Reading a minibinder's interface with a DUF3240 protein

The starting design is a helical minibinder of 93 residues, modelled against a DUF3240 domain-containing protein from Xanthomonadales.

Target: MKHVNLLMASVPEETMATLAAKIFPLLGVASYEERFGSHYVEERYFLGETDQVEVKVMLSDDQDHSDRPFWVRISARGNGMDLGDELIEKLVRERLLPSGLRVARIDKFGQVGERRSDY

Starting design: SLIKELRYLIEKMRIYVQNKITDDAKMFETVEKLHDFLKEHGKKYLSDKNYKKVSILYKKIKNGEDVLESQELLLDLALEVFKKMVAEEKANQ

Folding the sequences together gives this model.
Amino acid sequence: MKHVNLLMASVPEETMATLAAKIFPLLGVASYEERFGSHYVEERYFLGETDQVEVKVMLSDDQDHSDRPFWVRISARGNGMDLGDELIEKLVRERLLPSGLRVARIDKFGQVGERRSDY
Amino acid sequence: SLIKELRYLIEKMRIYVQNKITDDAKMFETVEKLHDFLKEHGKKYLSDKNYKKVSILYKKIKNGEDVLESQELLLDLALEVFKKMVAEEKANQ
């Protein structure tokens, strides 16, 4: 497993930038930066890395999951940690849910066999 | 609406680009729908050069040739058409 897709909702005032300021500390990522690219909603995203993981914070316009407009993707780096289900479940339950975020995990995002699991 | 249809296809293409999905039946189905959309509706909004690329990029993706790059370039064409369709709609209000 090389990456995990999380879709999230928050309070109406939440923006991609304010969400990024919450997400990176909650996931143990000390620093992050705003990046720009034409293939992203609003043509921007936020990227932070550790030795073991890369975290992107984005917007999603996916109509199939319109109730969760924030997209956080966690990827394992190089020969780093395997992003196993136990680790991800722990991060969501112990860090993300207590912060007030509503979280769904999307397996096989956009593919045959796509599965959404709401927390 | 045509704009809503294209938006849906663009959103799916973003997923495939971001997650590097190169061999999946739903991805191929989305690419085919986007190709057909751009062939039918995109000529008005694209230069002749860019319009000719639509079929080339689709064929590359179908044949497994430079799929990641071809998906990105096809998404670029879709975004160009989308932005122009939205601008045209606003101008007509």
């Amino acid at each position: 497993m090389k990456h995990v897709n999380l879709l999230m909702a928050s309070v109406p005032e939440e923006t991609m930038a304010t969400l990024a300021a919450k997400i990176f500390p909650l996931l143990g990522v000390a620093s992050y930066e705003e990046r720009f690219g034409s293939h992203y909603v609003e043509e921007r995203y936020f990227l932070g890395e550790t030795d073991q993981v890369e975290v992107k914070v984005m917007l999603s316009d996916d109509q199939d999951h319109s109730d969760r407009p924030f997209w956080v993707r966690i990827s394992a780096r190089g020969n780093g940690m395997d992003l196993g289900d136990e680790l991800i479940e722990k991060l969501v339950r112990e860090r993300l849910l207590p912060s007030g975020l509503r979280v769904a995990r999307i397996d096989k995002f956009g593919q045959v066999g796509e599965r959404r699991s709401d927390y | 609406s045509l704009i809503k249809e294209l938006r849906y296809l663009i959103e799916k293409m973003r997923i495939y680009v971001q997650n590097k999905i190169t061999d999946d039946a739903k991805m191929f189905e989305t690419v085919e729908k986007l190709h057909d959309f751009l062939k039918e509706h995109g000529k008005k909004y694209l230069s002749d050069k860019n319009y000719k690329k639509v079929s080339i990029l689709y064929k590359k993706i179908k044949n497994g040739e430079d799929v990641l790059e071809s998906q990105e370039l096809l998404l670029d064409l879709a975004l160009e058409v989308f932005k122009k369709m939205v601008a045209e709609e606003k101008a007509n209000q």

The binder's first helix lies across the target's strands and surrounding loops, reaching from the target's acidic D61, D62 and D64 to its Y40, W71 and F109. The following loop and second helix meet target Q111 and V112, while the fourth helix rests against target H39.

All structures and binding outcomes here are computed, with nothing measured in the lab. Each design mutates the working design, meaning the best so far.

Problem: Does the Q18R, E72S variant represent an improvement in predicted binding?

Solution: No, a large regression. The model cannot place this binder reliably, so we have only the old contacts to reason from. Q18, on the first helix, hydrogen-bonds to target Y40 and K56 and lies against M58 and W71; E72, on the fourth, touches target H39. A longer, positive arginine may fit poorly beside the target's lysine, though either mutation could be responsible.

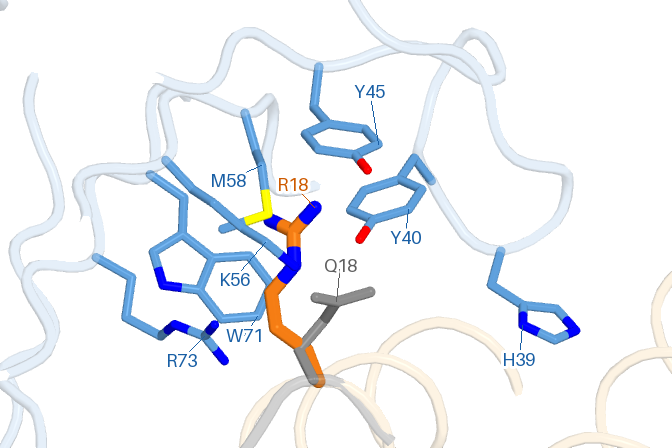
Q18R overlaid on the earlier pose near target Y40, K56, M58 and W71, with the old side chain gray, the new one orange and target residues blue. Dashes in these pictures mark polar contacts in a single prediction; the text goes by what most predictions agree on, which may be fewer bonds.

Problem: What happens to predicted binding if we go with R14P?

Solution: It gets much weaker, and no dependable pose emerges. R14 hydrogen-bonds to the backbone of target H39 and leans on Y40 and V41. Proline cannot supply that bond and probably also distorts the first helix.

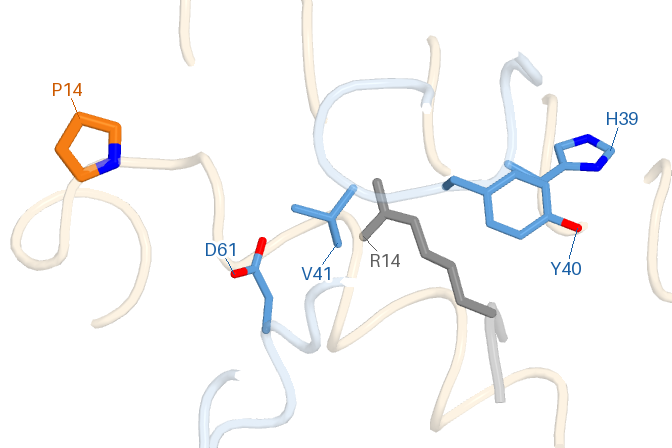
R14P overlaid on the earlier pose near target H39, Y40 and V41.

Problem: Is the pair R7A, I21Y predicted to improve binding, or is it a liability?

Solution: It's a serious liability, leaving the binder's placement uncertain. R7 only grazes target Q63, while I21, in the loop after the first helix, sits against target Q111. A bulky tyrosine may crowd that loop, but we cannot separate its effect from the loss of arginine.

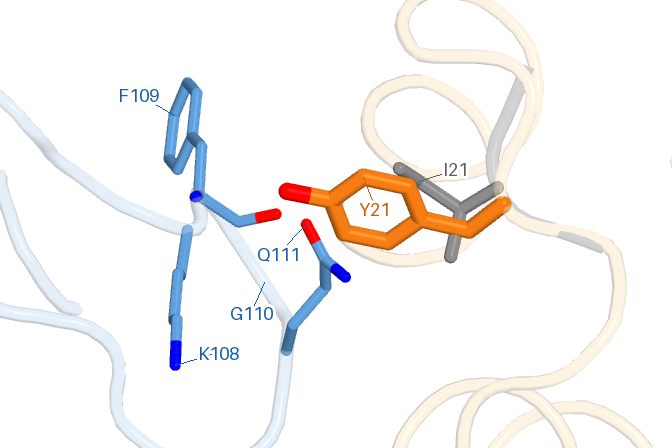
I21Y overlaid on the earlier pose near target F109, G110 and Q111.

Problem: Does the E11L, E72Q variant enhance predicted binding to the target?

Solution: No, it reduces it sharply. Leucine keeps E11's contact with target D61 and D62 and removes a clash of negative charges, but gives up a hydrogen bond to D62's backbone. Q72 scarcely reaches target H39, binder D76 loosens against that histidine, and binder K12 loses its salt bridge to target D64. These losses may outweigh the electrostatic relief.

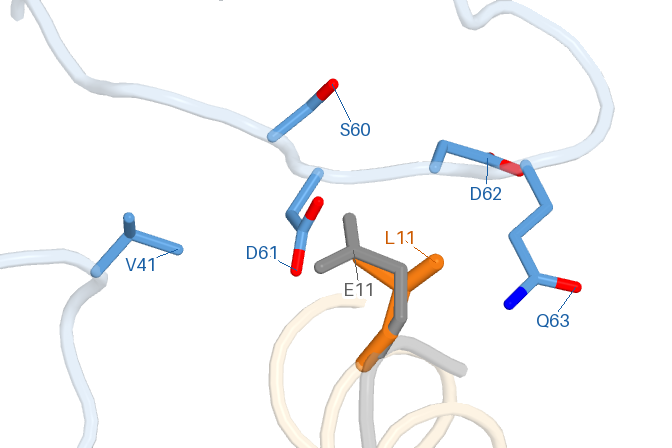
E11L beside target D61, D62 and Q63.

Problem: Is I15F expected to be an improvement in binding?

Solution: No, a large regression. In the first helix, I15 rests on target F109. Phenylalanine reaches target H3 and R73 as well, but the whole binder shifts, parting Y8 from target Q63 and E11 from target D61. The ring seems too large for the original fit, and its added contacts do not compensate.

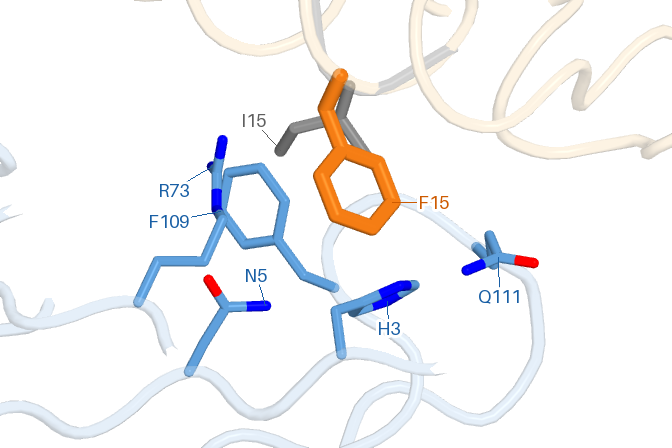
I15F near target H3, R73 and F109, with the old binder overlaid on the new pose.

Problem: What does the model say happens to binding with K26L and K83E?

Solution: It falls steeply, with no trustworthy pose. K26, on the second helix, lies against target Q111 and V112. K83, on the fourth, forms a salt bridge with target E43. Glutamate would turn that attraction into repulsion, a plausible cause, although leucine may contribute.

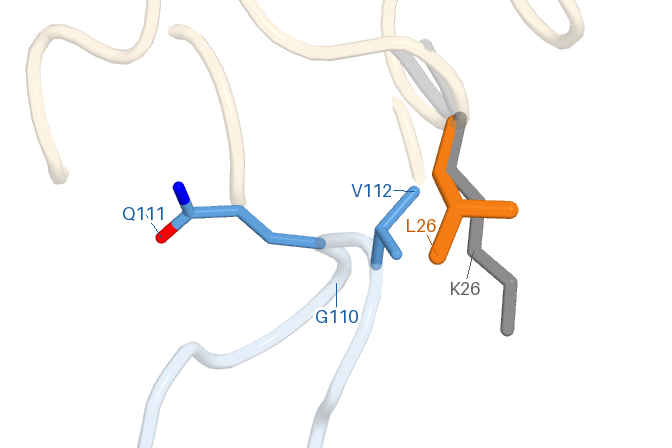
K26L overlaid on the earlier pose near target G110, Q111 and V112.

Problem: Do R14K and I15L improve predicted binding, or are they a liability?

Solution: They're a major liability, and the model finds no convincing arrangement. Lysine keeps the charge but lacks the flat, hydrogen-bonding tip that arginine offers target H39. Leucine keeps the hydrophobicity but branches differently against target F109. Shape apparently matters at one or both positions.

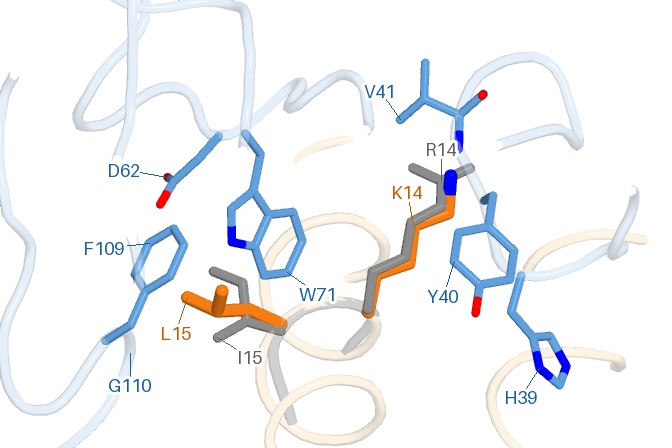
R14K and I15L overlaid on the earlier pose near target H39, V41 and F109.

Problem: Is the K4A, E11I variant predicted to enhance binding?

Solution: Yes, it enhances binding, and it becomes the working design. K4 only brushes target Q63, and alanine makes no lasting contact. Isoleucine stays against target D61 and D62 without glutamate's repulsive charge, while binder N19 gains a hydrogen bond to target R73. Charge relief is a reasonable guess, but leucine offered that too, with a different partner mutation, so neither change can take sole credit.

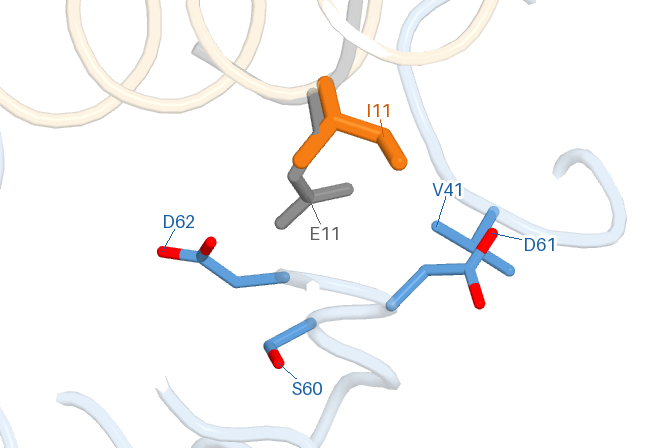
E11I beside target S60, D61 and D62.

Problem: Does L75N with D76N represent an improvement in modelled binding?

Solution: No, a large regression. Both fourth-helix positions still touch target H39, and N76 keeps the hydrogen bond, although binder E72 loses its contact there. The contacts explain little. Perhaps the histidine prefers a hydrophobic neighbor at 75, a negative one at 76, or both.

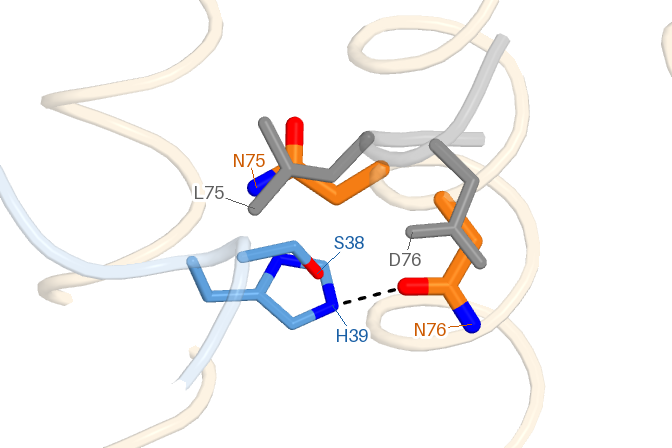
L75N and D76N beside target S38 and H39.

Problem: What happens to predicted binding if we choose I15S and Q18R?

Solution: It gets far weaker, and the pose is unresolved. Small, polar serine would forfeit much of I15's hydrophobic contact with target W71 and F109. Arginine again replaces the glutamine bonded to target Y40 and K56. Either could disturb the middle of the interface.

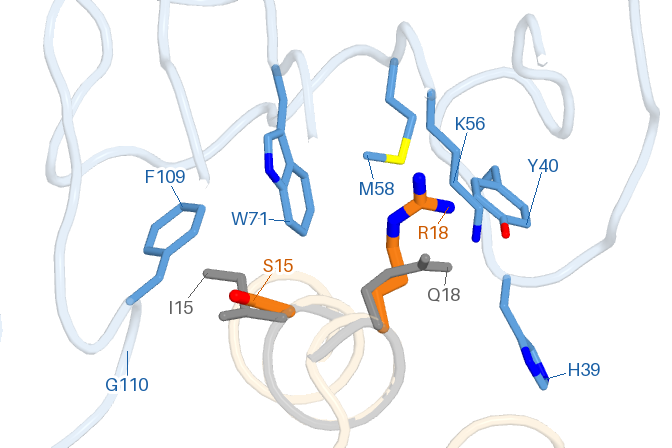
I15S and Q18R overlaid on the earlier pose near target Y40, K56, W71 and F109.

Problem: Are R14D and Y16R expected to improve binding, or to be a liability?

Solution: They're a severe liability, with no reliable placement. Aspartate is short, negative and unable to donate R14's hydrogen bond to the backbone of target H39. Y16R removes the ring that covers target G110 and bonds to its backbone. Both old contacts are at stake, so the blame stays undivided.

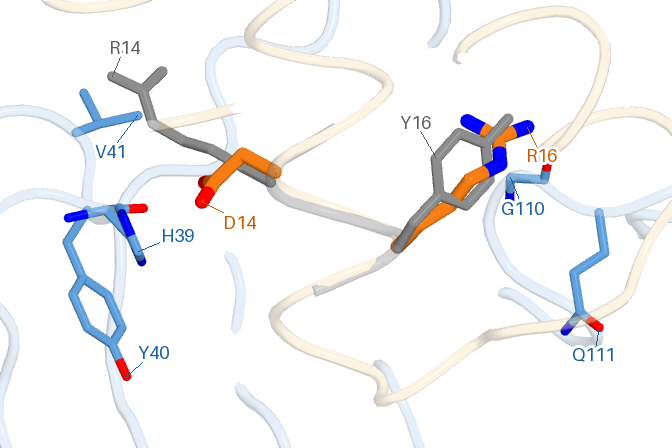
R14D and Y16R overlaid on the earlier pose near target H39, V41 and G110.

Problem: Does the K26N variant enhance predicted binding?

Solution: No, binding is essentially unaltered, and the working design keeps K26. Asparagine preserves the contacts with target Q111 and V112 and adds hydrogen bonds to the backbone of G110 and Q111. A positive charge seems unnecessary here, and new hydrogen bonds need not bring a gain.

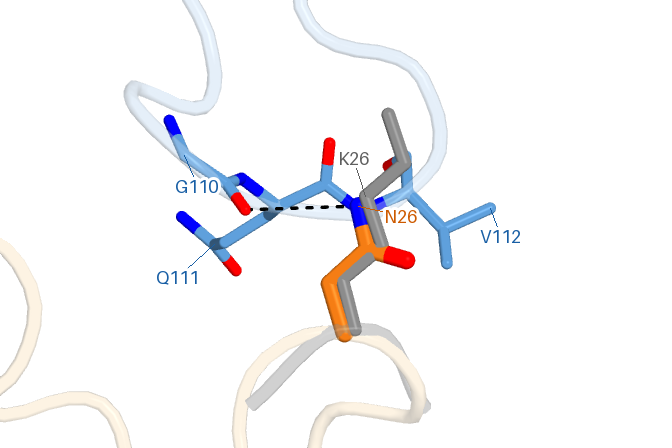
K26N beside target G110, Q111 and V112.

Problem: Is R14W with E72G an improvement in computed binding?

Solution: No, a large regression, and the model cannot settle on a pose. Both original residues touch target H39. Tryptophan puts a rigid double ring where a flexible arginine reaches the target's backbone, and glycine removes a side chain and may loosen the fourth helix.

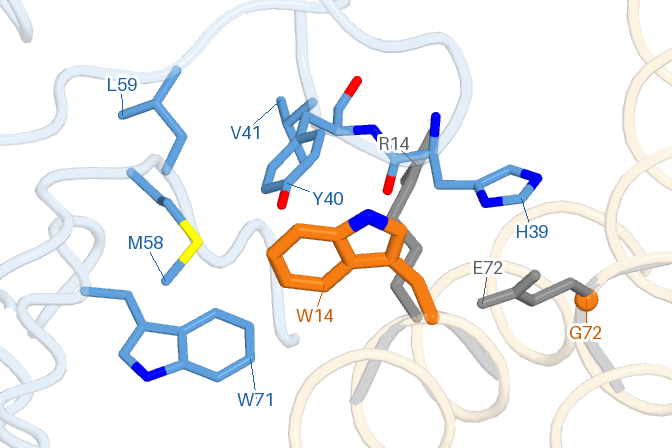
R14W and E72G overlaid on the earlier pose near target H39, Y40 and V41.

Problem: What happens to predicted binding if we go with I11Q and L75F?

Solution: It improves, and both mutations join the working design. Where isoleucine merely rests on the acidic loop, glutamine hydrogen-bonds to the backbone of target D61 and touches Q63, still without a negative charge. F75 replaces leucine's contact with target H39 with an aromatic one. Binder V17 and Q18 also reach H39, although Q18 loses its bond to target K56. Either mutation, or both, could account for the gain.

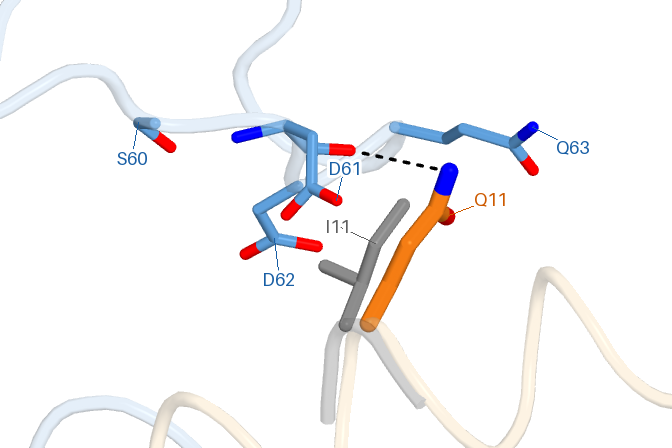
I11Q beside target D61, D62 and Q63.

Problem: Does D24N improve predicted binding, or is it a liability?

Solution: It's a large liability. D24, in the binder's loop, touches target Q111 and hydrogen-bonds to the backbone of V112. Asparagine moves to target G110 and the backbone of F109, and binder Y16 loses its hold on G110. Swapping an acceptor oxygen for a donor amide group seems to redirect the loop.

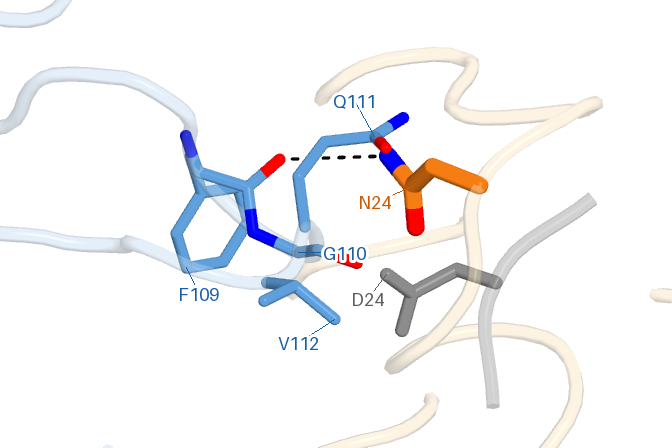
D24N beside target F109, G110, Q111 and V112.

Problem: Does the N19Q, K26E variant enhance binding in the model?

Solution: No, it greatly reduces it. N19 hydrogen-bonds to target H3 and N5 on the strands. The longer glutamine keeps N5 and reaches target R73 and W71, but loses H3. E26 only skims the Q111 and V112 that lysine rests against. Since K26N is tolerated, the added negative charge or the extra length at 19 is more suspect than the loss of lysine.

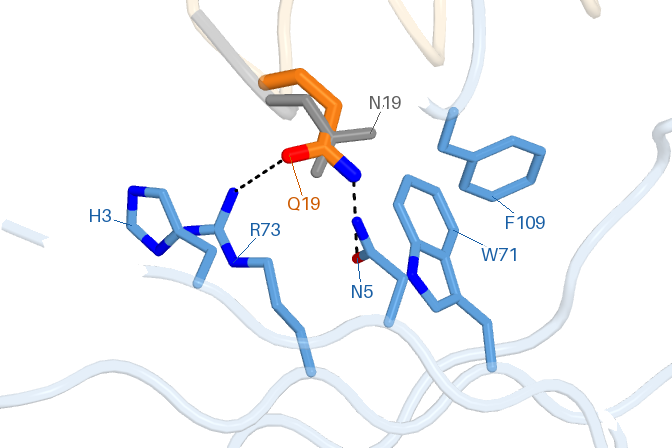
N19Q beside target H3, N5, W71 and R73.

Problem: Does L73K represent an improvement in predicted binding?

Solution: Yes, an improvement, and it is carried into the working design. Neither leucine nor lysine at this fourth-helix position holds a contact with the target. Elsewhere, binder Q11 gains contact with target D62 and hydrogen bonds to Q63, while Q18 loses its bond to the backbone of target H39. The effect is presumably indirect, and the contacts do not reveal how it arises.

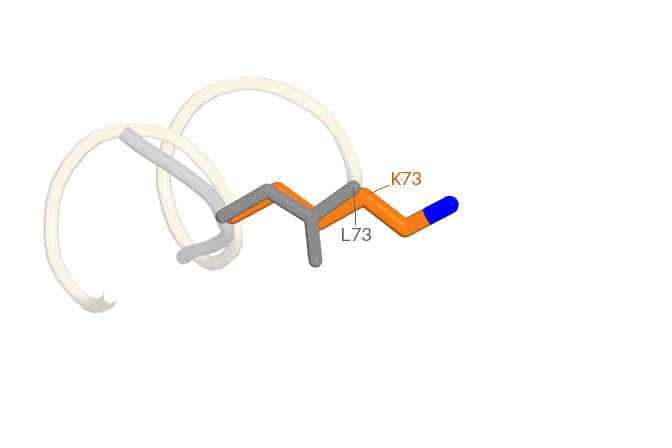
L73K, with no target residue close enough to be drawn.

Problem: What is expected to happen to binding with R14N?

Solution: It gets much weaker. In the working design, R14 bonds to the backbone of target H39, touches V41 and forms a salt bridge with D61. Asparagine only brushes target H39 and W71, and binder Q11 loses its bonds to target Q63. This lone mutation suggests that arginine's reach and bonding tip matter even when the replacement is polar.

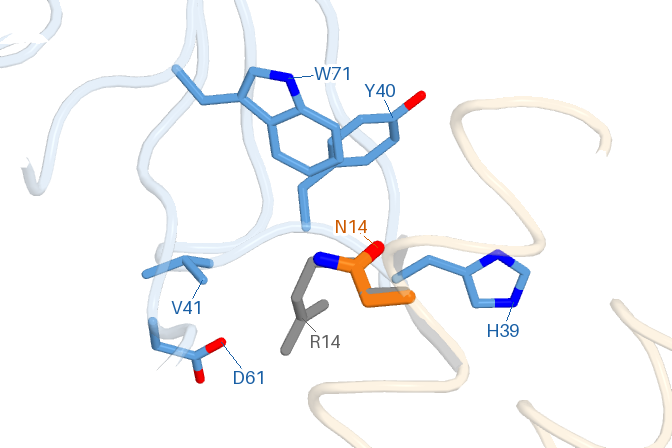
R14N near target H39, V41, D61 and W71.

Problem: Do R14Q and E72D improve predicted binding, or are they a liability?

Solution: They're a substantial liability. Q14 settles against target W71, abandoning arginine's links to H39, V41 and D61, and binder N19 loses its bond to target H3. D72 still touches target H39. Position 14 is the likelier cause, though the pair does not prove it.

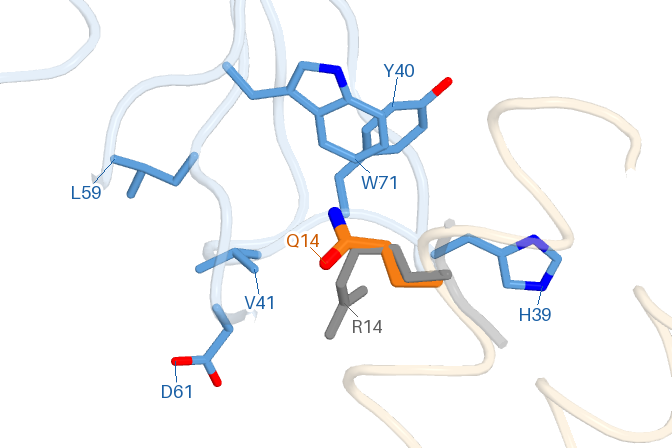
R14Q near target H39, V41, D61 and W71.

The best design overall carries K4A, E11Q, L73K and L75F relative to the start. Its predicted binding is far better, and its interface is modelled with confidence.

Final design: SLIAELRYLIQKMRIYVQNKITDDAKMFETVEKLHDFLKEHGKKYLSDKNYKKVSILYKKIKNGEDVLESQEKLFDLALEVFKKMVAEEKANQ

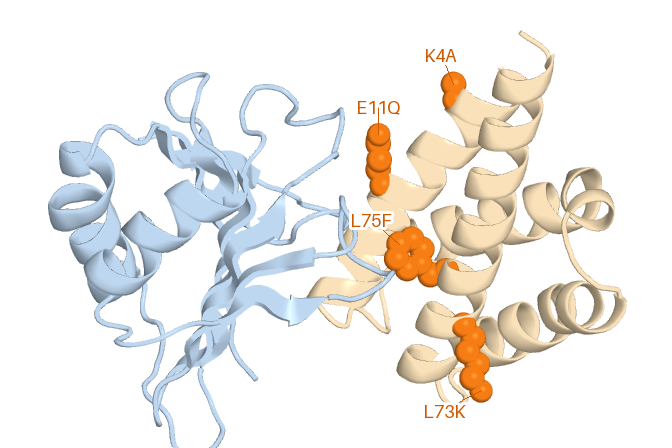
The whole final complex, with the target pale blue, the binder pale orange and side chains that differ from the start as orange spheres.

So what does this target want? The predictions favor a closely fitted first helix. Arginine at 14 spans the target's H39 backbone and D61, and every design replacing it fares much worse, even with lysine. Isoleucine at 15 suits target F109, where a phenylalanine shifts the pose. The best design also keeps Y16 over target G110, Q18 among target Y40, K56 and W71, and N19 bonded to target H3, N5 and R73, though these are only ever mutated in pairs. Facing the target's acidic loop, the predictions favor a neutral hydrogen-bonding glutamine at 11, with K12 pairing with target D62 and D64.

Around that helix, they favor aspartate at 24 for the backbone of target V112, and lysine or asparagine at 26. On the fourth helix, the favored arrangement surrounds target H39 with E72, a hydrophobic residue such as F75, and D76, while K83 meets target E43 and lysine occupies 73, off the interface. They argue against extra bulk in the middle of the first helix, acidic side chains facing the target's own, and the assumption that a chemically similar residue is a safe substitute.